The target was immunity protein Imm1 from Amycolatopsis: MLNAELFIDAAHEHRLRLLAERVVEQLRVAGFAVPATATEAGGVEVEVKKMRYAPGVFLHWYVHPSWIRQVVGHTIAGESDHPDTLRFGAVEAAMEEALVKVVQALGFTAHHHEYPDWSGWEVRDPAEEQETP

The starting binder was a 119-residue nanobody: QVQLVESGGGLVQAGGSLRLSCGASGTNFFIYSMGWYRQASGKQRELVASIKNSGITYYADSVKGRFTISRDNAKNTVYLQMNSLKPEDTAVYYCKAVVYNLFSRDNYWGQGTQVTVSS

In silico complex, binder last:
Amino acid sequence: MLNAELFIDAAHEHRLRLLAERVVEQLRVAGFAVPATATEAGGVEVEVKKMRYAPGVFLHWYVHPSWIRQVVGHTIAGESDHPDTLRFGAVEAAMEEALVKVVQALGFTAHHHEYPDWSGWEVRDPAEEQETP
Amino acid sequence: QVQLVESGGGLVQAGGSLRLSCGASGTNFFIYSMGWYRQASGKQRELVASIKNSGITYYADSVKGRFTISRDNAKNTVYLQMNSLKPEDTAVYYCKAVVYNLFSRDNYWGQGTQVTVSS
């Protein structure tokens, strides 16, 4: 199996990494936390995916992991409708909506994907799409 | 470990309706979202609909207005109401759950249920 059949080429990957850098910069200016590892600190993850079947720049918002531990604990205790769990869902929904609206206001487009292995919001720059051959 | 069991598939005439169910069982997990994917013979598995624990839903464009996903959190069960069925809806339908454990976010899949829509 050749790497060229699994991954996009270097020029394409470079364009995605430049887009990701602009998105990170603009999200930080807009007031989002974009830490090095959002799954450990909470906040926004901006990820470059280079697999040929699903390449792109993708956004994820993560609640701080301490909240995950709390909701898992409530489920183990048989308290699946605990107010803390309901609050977690509401906050995550609000933050995802806010993230999408902000990137759209900054001039990007946002597209939701659910692939078999993962899901997320792809961000694209319409100006760059018009330059594709 | 989470186990997902689908039910409600079968043969139906075009224009008909089916309701799929998927129950989740297991221990030590929080189900973040549940959803349905389908795979027609010779094609890639594709999203049909998903629903987060918050109630937020996503639908494939090809099923909007015809299919409705819903969730019963008390039973850890997701439903797919499929109305106005078309022959192109013929596929194996798979239940998917996105689950948080203490340190990970993992996907779990059911074994699938066949839906066949005849003209």

The site had two parts. On the target's helices, binder F30 lay against V71, V72, T85 and F88, while binder Y32 and K52 engaged the acidic E92 and E96. On the target's strands and an adjoining loop, H112, E114 to D117 and W121 met the nanobody's CDR2, CDR3 and framework. Numbering is sequential along each chain and follows no antibody scheme.

Every structure and outcome here came from computation, with nothing measured. Each mutant was compared with its parent, the best design up to that point. Substitutions always refer to the binder, and the residues they touched to the target.

## Mutant 1

F30->E/I56->Y replaced the ring on the target's V71, V72, T85 and F88, and the isoleucine on its A93. Predicted affinity was far lower, and the parent was kept. The mutant could not be placed reliably, plausibly because a carboxylate is costly to bury in a largely nonpolar patch.

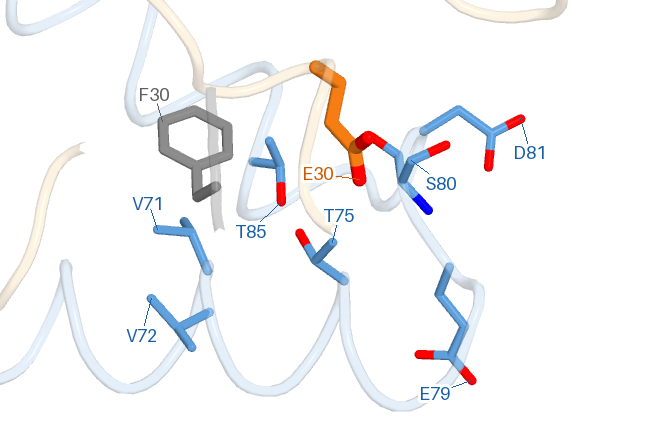
F30->E overlaid on the parent's pose near target V71, V72 and T85, with the old side chain gray, the new one orange and target residues blue. Here and below, any dashes link polar atoms that lie close in one sampled model; the discussion ignores those that don't recur across predictions.

## Mutant 2

F30->T/R105->Y changed the same phenylalanine and a CDR3 arginine that grazed target Y62. This pair also lowered predicted affinity sharply. No dependable pose emerged. Threonine was probably too small and polar to cover the patch, although R105->Y may have contributed.

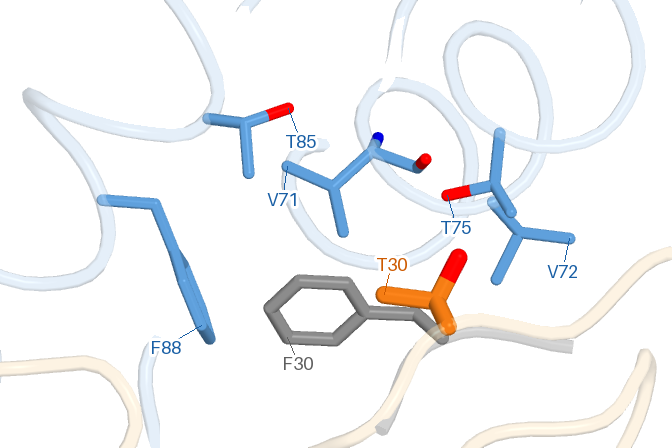
F30->T overlaid on the parent's pose, beside target V71, V72 and F88.

## Mutant 3

I56->Y/Y58->H altered CDR2, where I56 rested on target A93 and Y58 hydrogen-bonded to E96 while lying against H112 and W121. The mutant had lower predicted affinity. Its placement was uncertain, so crowding at position 56 and a shorter reach at 58 remained conjectures.

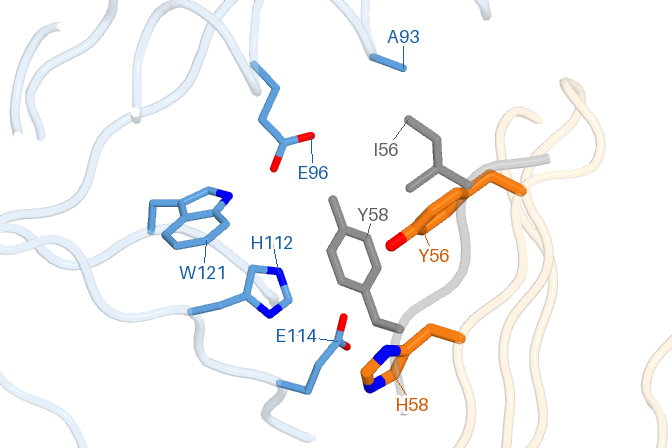
I56->Y/Y58->H near target A93, E96, H112 and W121.

## Mutant 4

F30->L/Y58->I put aliphatic side chains in place of the rings touching the target's V71/V72 patch and H112/W121. Predicted affinity fell, and the starting design remained the parent. No convincing complex was obtained. Hydrophobicity alone may not have replaced the rings' shape, and isoleucine lacks a hydroxyl for target E96.

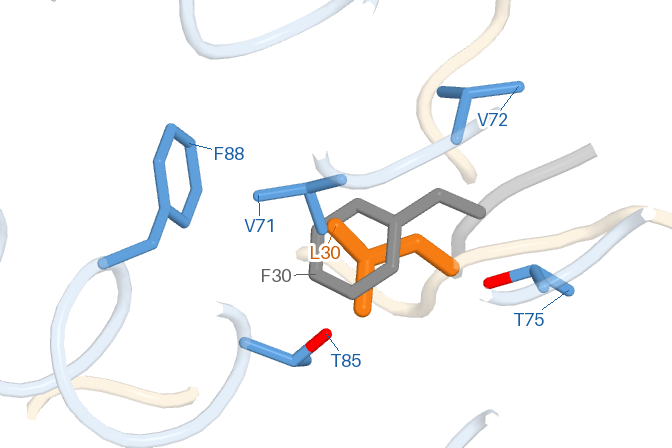
F30->L among target V71, V72, T85 and F88.

## Mutant 5

In N53->D/Y100->L, the original asparagine skimmed target T85, F88 and G89, and the tyrosine leaned on I68. Predicted affinity was essentially unchanged, so the parent stayed. D53 sat near the like-charged target E92, L100 met F88, and binder F30 added contact with T75. New packing may have offset the repulsion.

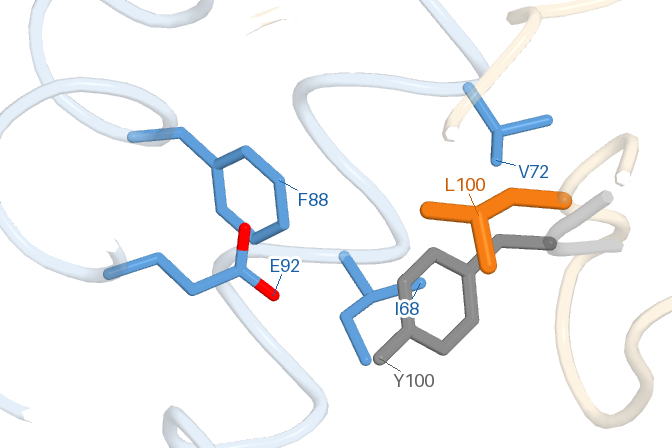
Y100->L with target I68, V72, F88 and E92.

## Mutant 6

F29->Y/N101->T changed two peripheral residues: F29 in CDR1 brushed target T75, and N101 in CDR3 brushed I68 and V72. Predicted affinity was far higher, and this mutant became the parent. Y29 only grazed T75 and I76, and T101 only V72, so the contacts did not explain the gain. An effect on loop conformation was possible, but neither substitution could be credited alone.

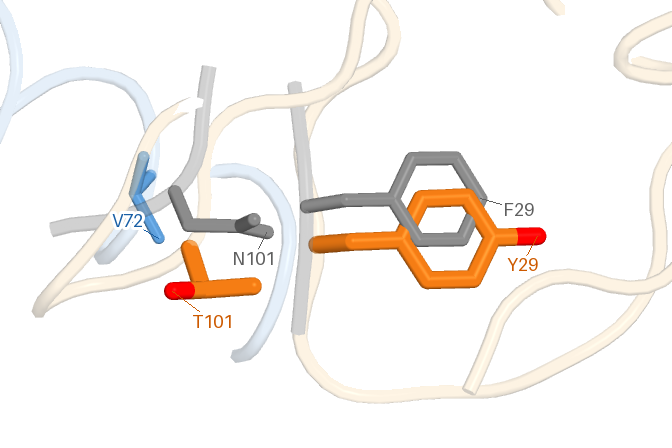
F29->Y/N101->T with target V72.

## Mutant 7

N28->L/Y29->K replaced an asparagine resting on target I76 and the new tyrosine at the edge of T75 and I76. The result was lower predicted affinity. L28 still lay on I76, while K29 lightly touched T75 alone. These small differences explained little, though the loop may have preferred an aromatic residue at position 29.

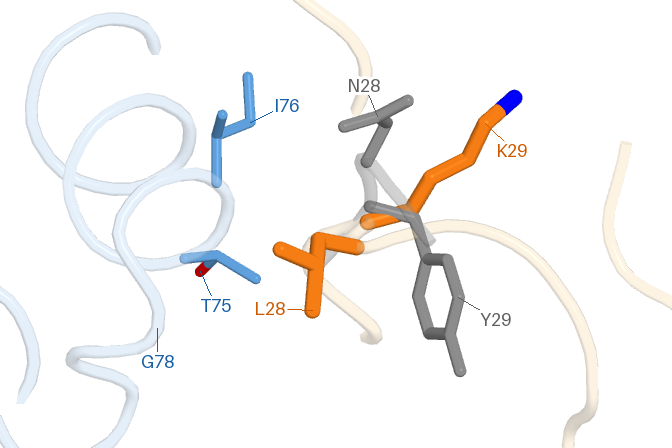
N28->L/Y29->K beside target T75, I76 and G78.

## Mutant 8

S54->W/T101->A enlarged a serine lying against target G89 and trimmed a threonine that skimmed V72. Predicted affinity dropped, and the parent was retained. Both contacts persisted, and binder Y37 gained a hydrogen bond to target E114. The cause was unclear, but tryptophan found no additional packing partner and may have been awkward so close to the helix.

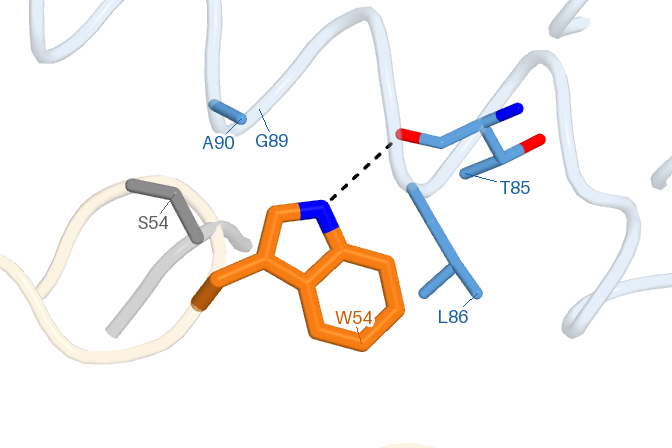
S54->W near target T85, L86, G89 and A90.

## Mutant 9

Y32->H/N53->F/Y100->F involved all three CDRs. Y32 had touched target F88 and hydrogen-bonded to E92, N53 had grazed T85, and Y100 had rested on I68. With higher predicted affinity, this mutant became the parent. H32 and F100 preserved their predecessors' contacts, F53 settled against T85 and L86, and binder R105 now lay on target Y62. Nonpolar burial by F53 was a plausible contributor, though it was not tested alone.

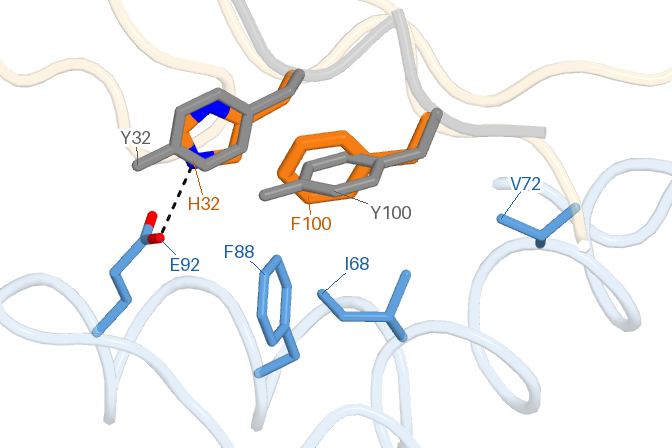
Y32->H/Y100->F with target I68, V72, F88 and E92.

## Mutant 10

N28->F/F53->N changed an asparagine that by now only brushed target I76 and reverted the ring on T85 and L86. Predicted affinity fell steeply. F28 scarcely reached T75, and N53 scarcely reached T85. Target F88 lost contact with binder H32 and gained it with F100. The loss was consistent with useful packing by F53, although F28 may have carried its own cost.

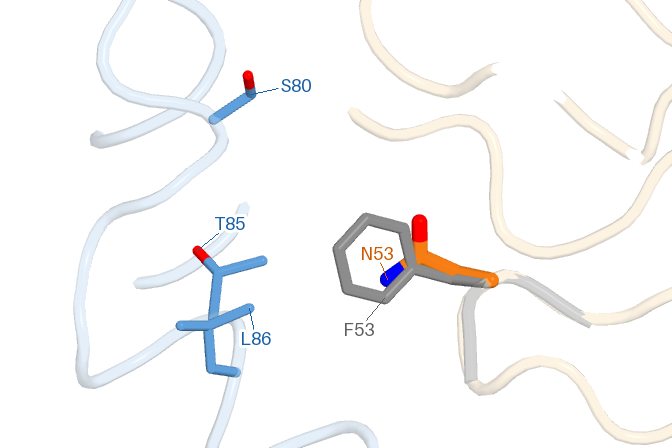
F53->N beside target S80, T85 and L86.

## Mutant 11

F30->H/T101->Y placed a polar ring where phenylalanine met target V71, V72, T85 and F88, and enlarged the threonine bordering V72. Predicted affinity was lower than the parent's. H30 kept both valines and hydrogen-bonded to T75 but lost T85 and F88, while Y101 merely grazed I68 and V72. Binder F100 and F103 gained contact with target F88 and R69, respectively, and binder R105 lost its packing on Y62. The hydrogen bond probably did not repay the reduced nonpolar coverage.

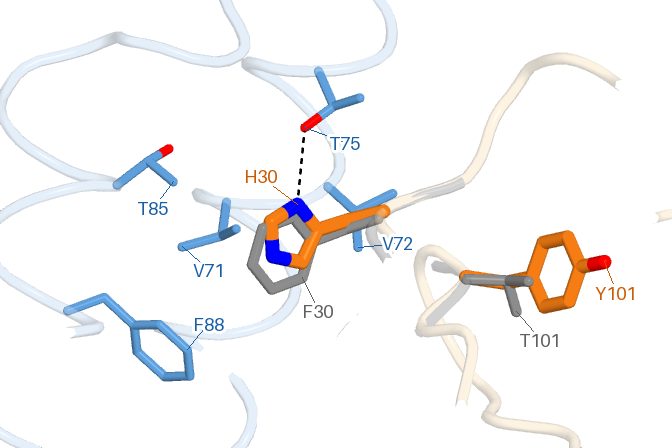
F30->H/T101->Y with target V71, V72, T75 and F88.

## Mutant 12

F53->K/R105->P replaced the side chains lying on target T85/L86 and Y62, respectively. Much lower predicted affinity followed, and the binding geometry was left uncertain. Lysine may have suited L86 poorly, and proline may have distorted CDR3 by restricting its backbone.

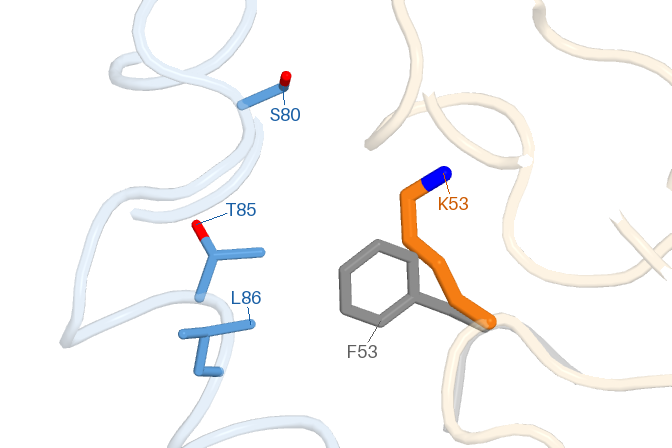
F53->K overlaid on the parent's pose near target S80, T85 and L86.

## Mutant 13

F30->N/I56->L exchanged the ring on the target's V71/V72 patch for an amide and reshaped the side chain on A93. Predicted affinity was again far lower. Although no trustworthy pose was available, the result fitted a need for a large nonpolar residue at position 30, without excluding a cost from L56.

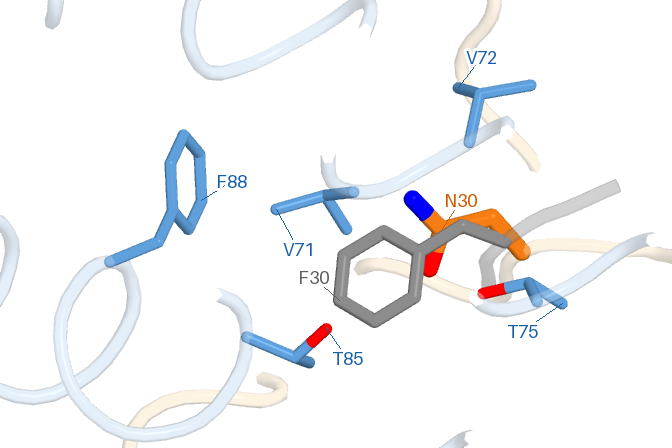
F30->N among target V71, V72, T85 and F88.

## Mutant 14

K52->R/Y58->R changed two partners of target E96: a salt-bridging lysine and a hydrogen-bonding tyrosine that also touched H112. Predicted affinity stayed about level, and the parent was kept. R52 bridged both E92 and E96, while R58 hydrogen-bonded to H112 and lay against it and E114. Binder F53 shifted from target L86 to F88 and G89, binder N107 bonded to the D117 backbone, and binder Y37 lost packing on Y115. Arginines plausibly suited this acidic surface, with gains and losses cancelling.

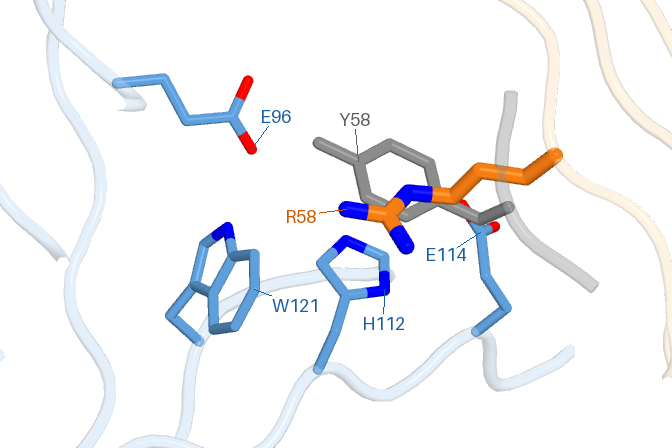
Y58->R near target E96, H112, E114 and W121.

## Mutant 15

I31->V/N107->I shortened a CDR1 residue with no consistent target contact and replaced a CDR3 asparagine that brushed target P116. Predicted affinity rose, and both substitutions were kept. V31 still had no regular partner, I107 lay against D117, and binder K96 gained a hydrogen bond to the backbone of target Y115. CDR3 may have seated better, though an indirect effect of V31 remained possible.

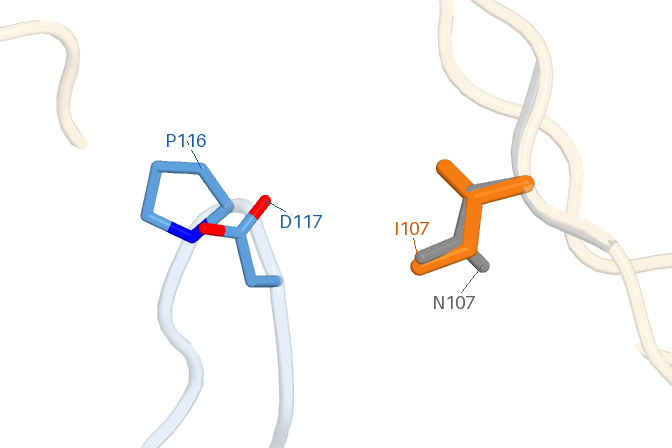
N107->I beside target P116 and D117.

## The resulting design

The best design was mutant 15, which carried F29->Y/I31->V/Y32->H/N53->F/Y100->F/N101->T/N107->I: QVQLVESGGGLVQAGGSLRLSCGASGTNYFVHSMGWYRQASGKQRELVASIKFSGITYYADSVKGRFTISRDNAKNTVYLQMNSLKPEDTAVYYCKAVVFTLFSRDIYWGQGTQVTVSS

Its predicted affinity was far higher than the starting design's, and its interface was modelled with confidence.

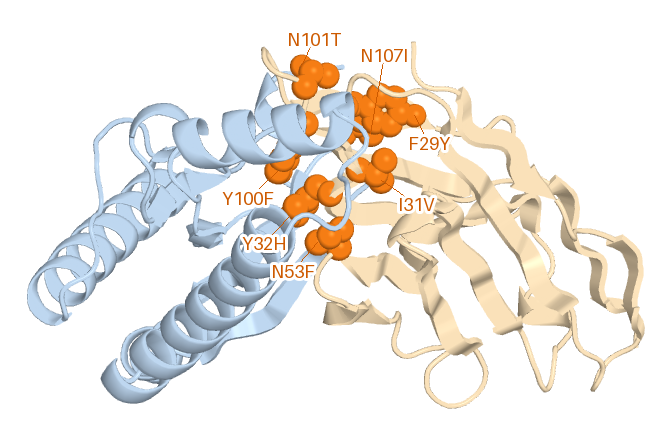
The whole final complex, with the target pale blue, the binder pale orange and side chains that differ from the start as orange spheres.

On the target's helices, the predictions favored broad nonpolar side chains: binder F30 on V71, V72, T85 and F88, and binder F53 on T85 and L86, accompanied by F100 on target I68 and L102 on target V72 and I76. The target's acids had polar partners, with binder H32 at E92, K52 and Y58 at E96, and S50 at E114. Arginines at positions 52 and 58 were tolerated together. Along target Y115 to D117, binder Y37 and K96 bonded to the backbone while I107 and W109 supplied packing. The peripheral binder pair Y29/T101 was strongly favored, for reasons the contacts did not reveal.

The predictions disfavored every mutant that replaced F30, most strongly those with glutamate, threonine or asparagine. They also argued against removing F53, adding bulk at 54 or 56, or placing proline at 105. Because substitutions always came in groups, each single-position preference remained an inference.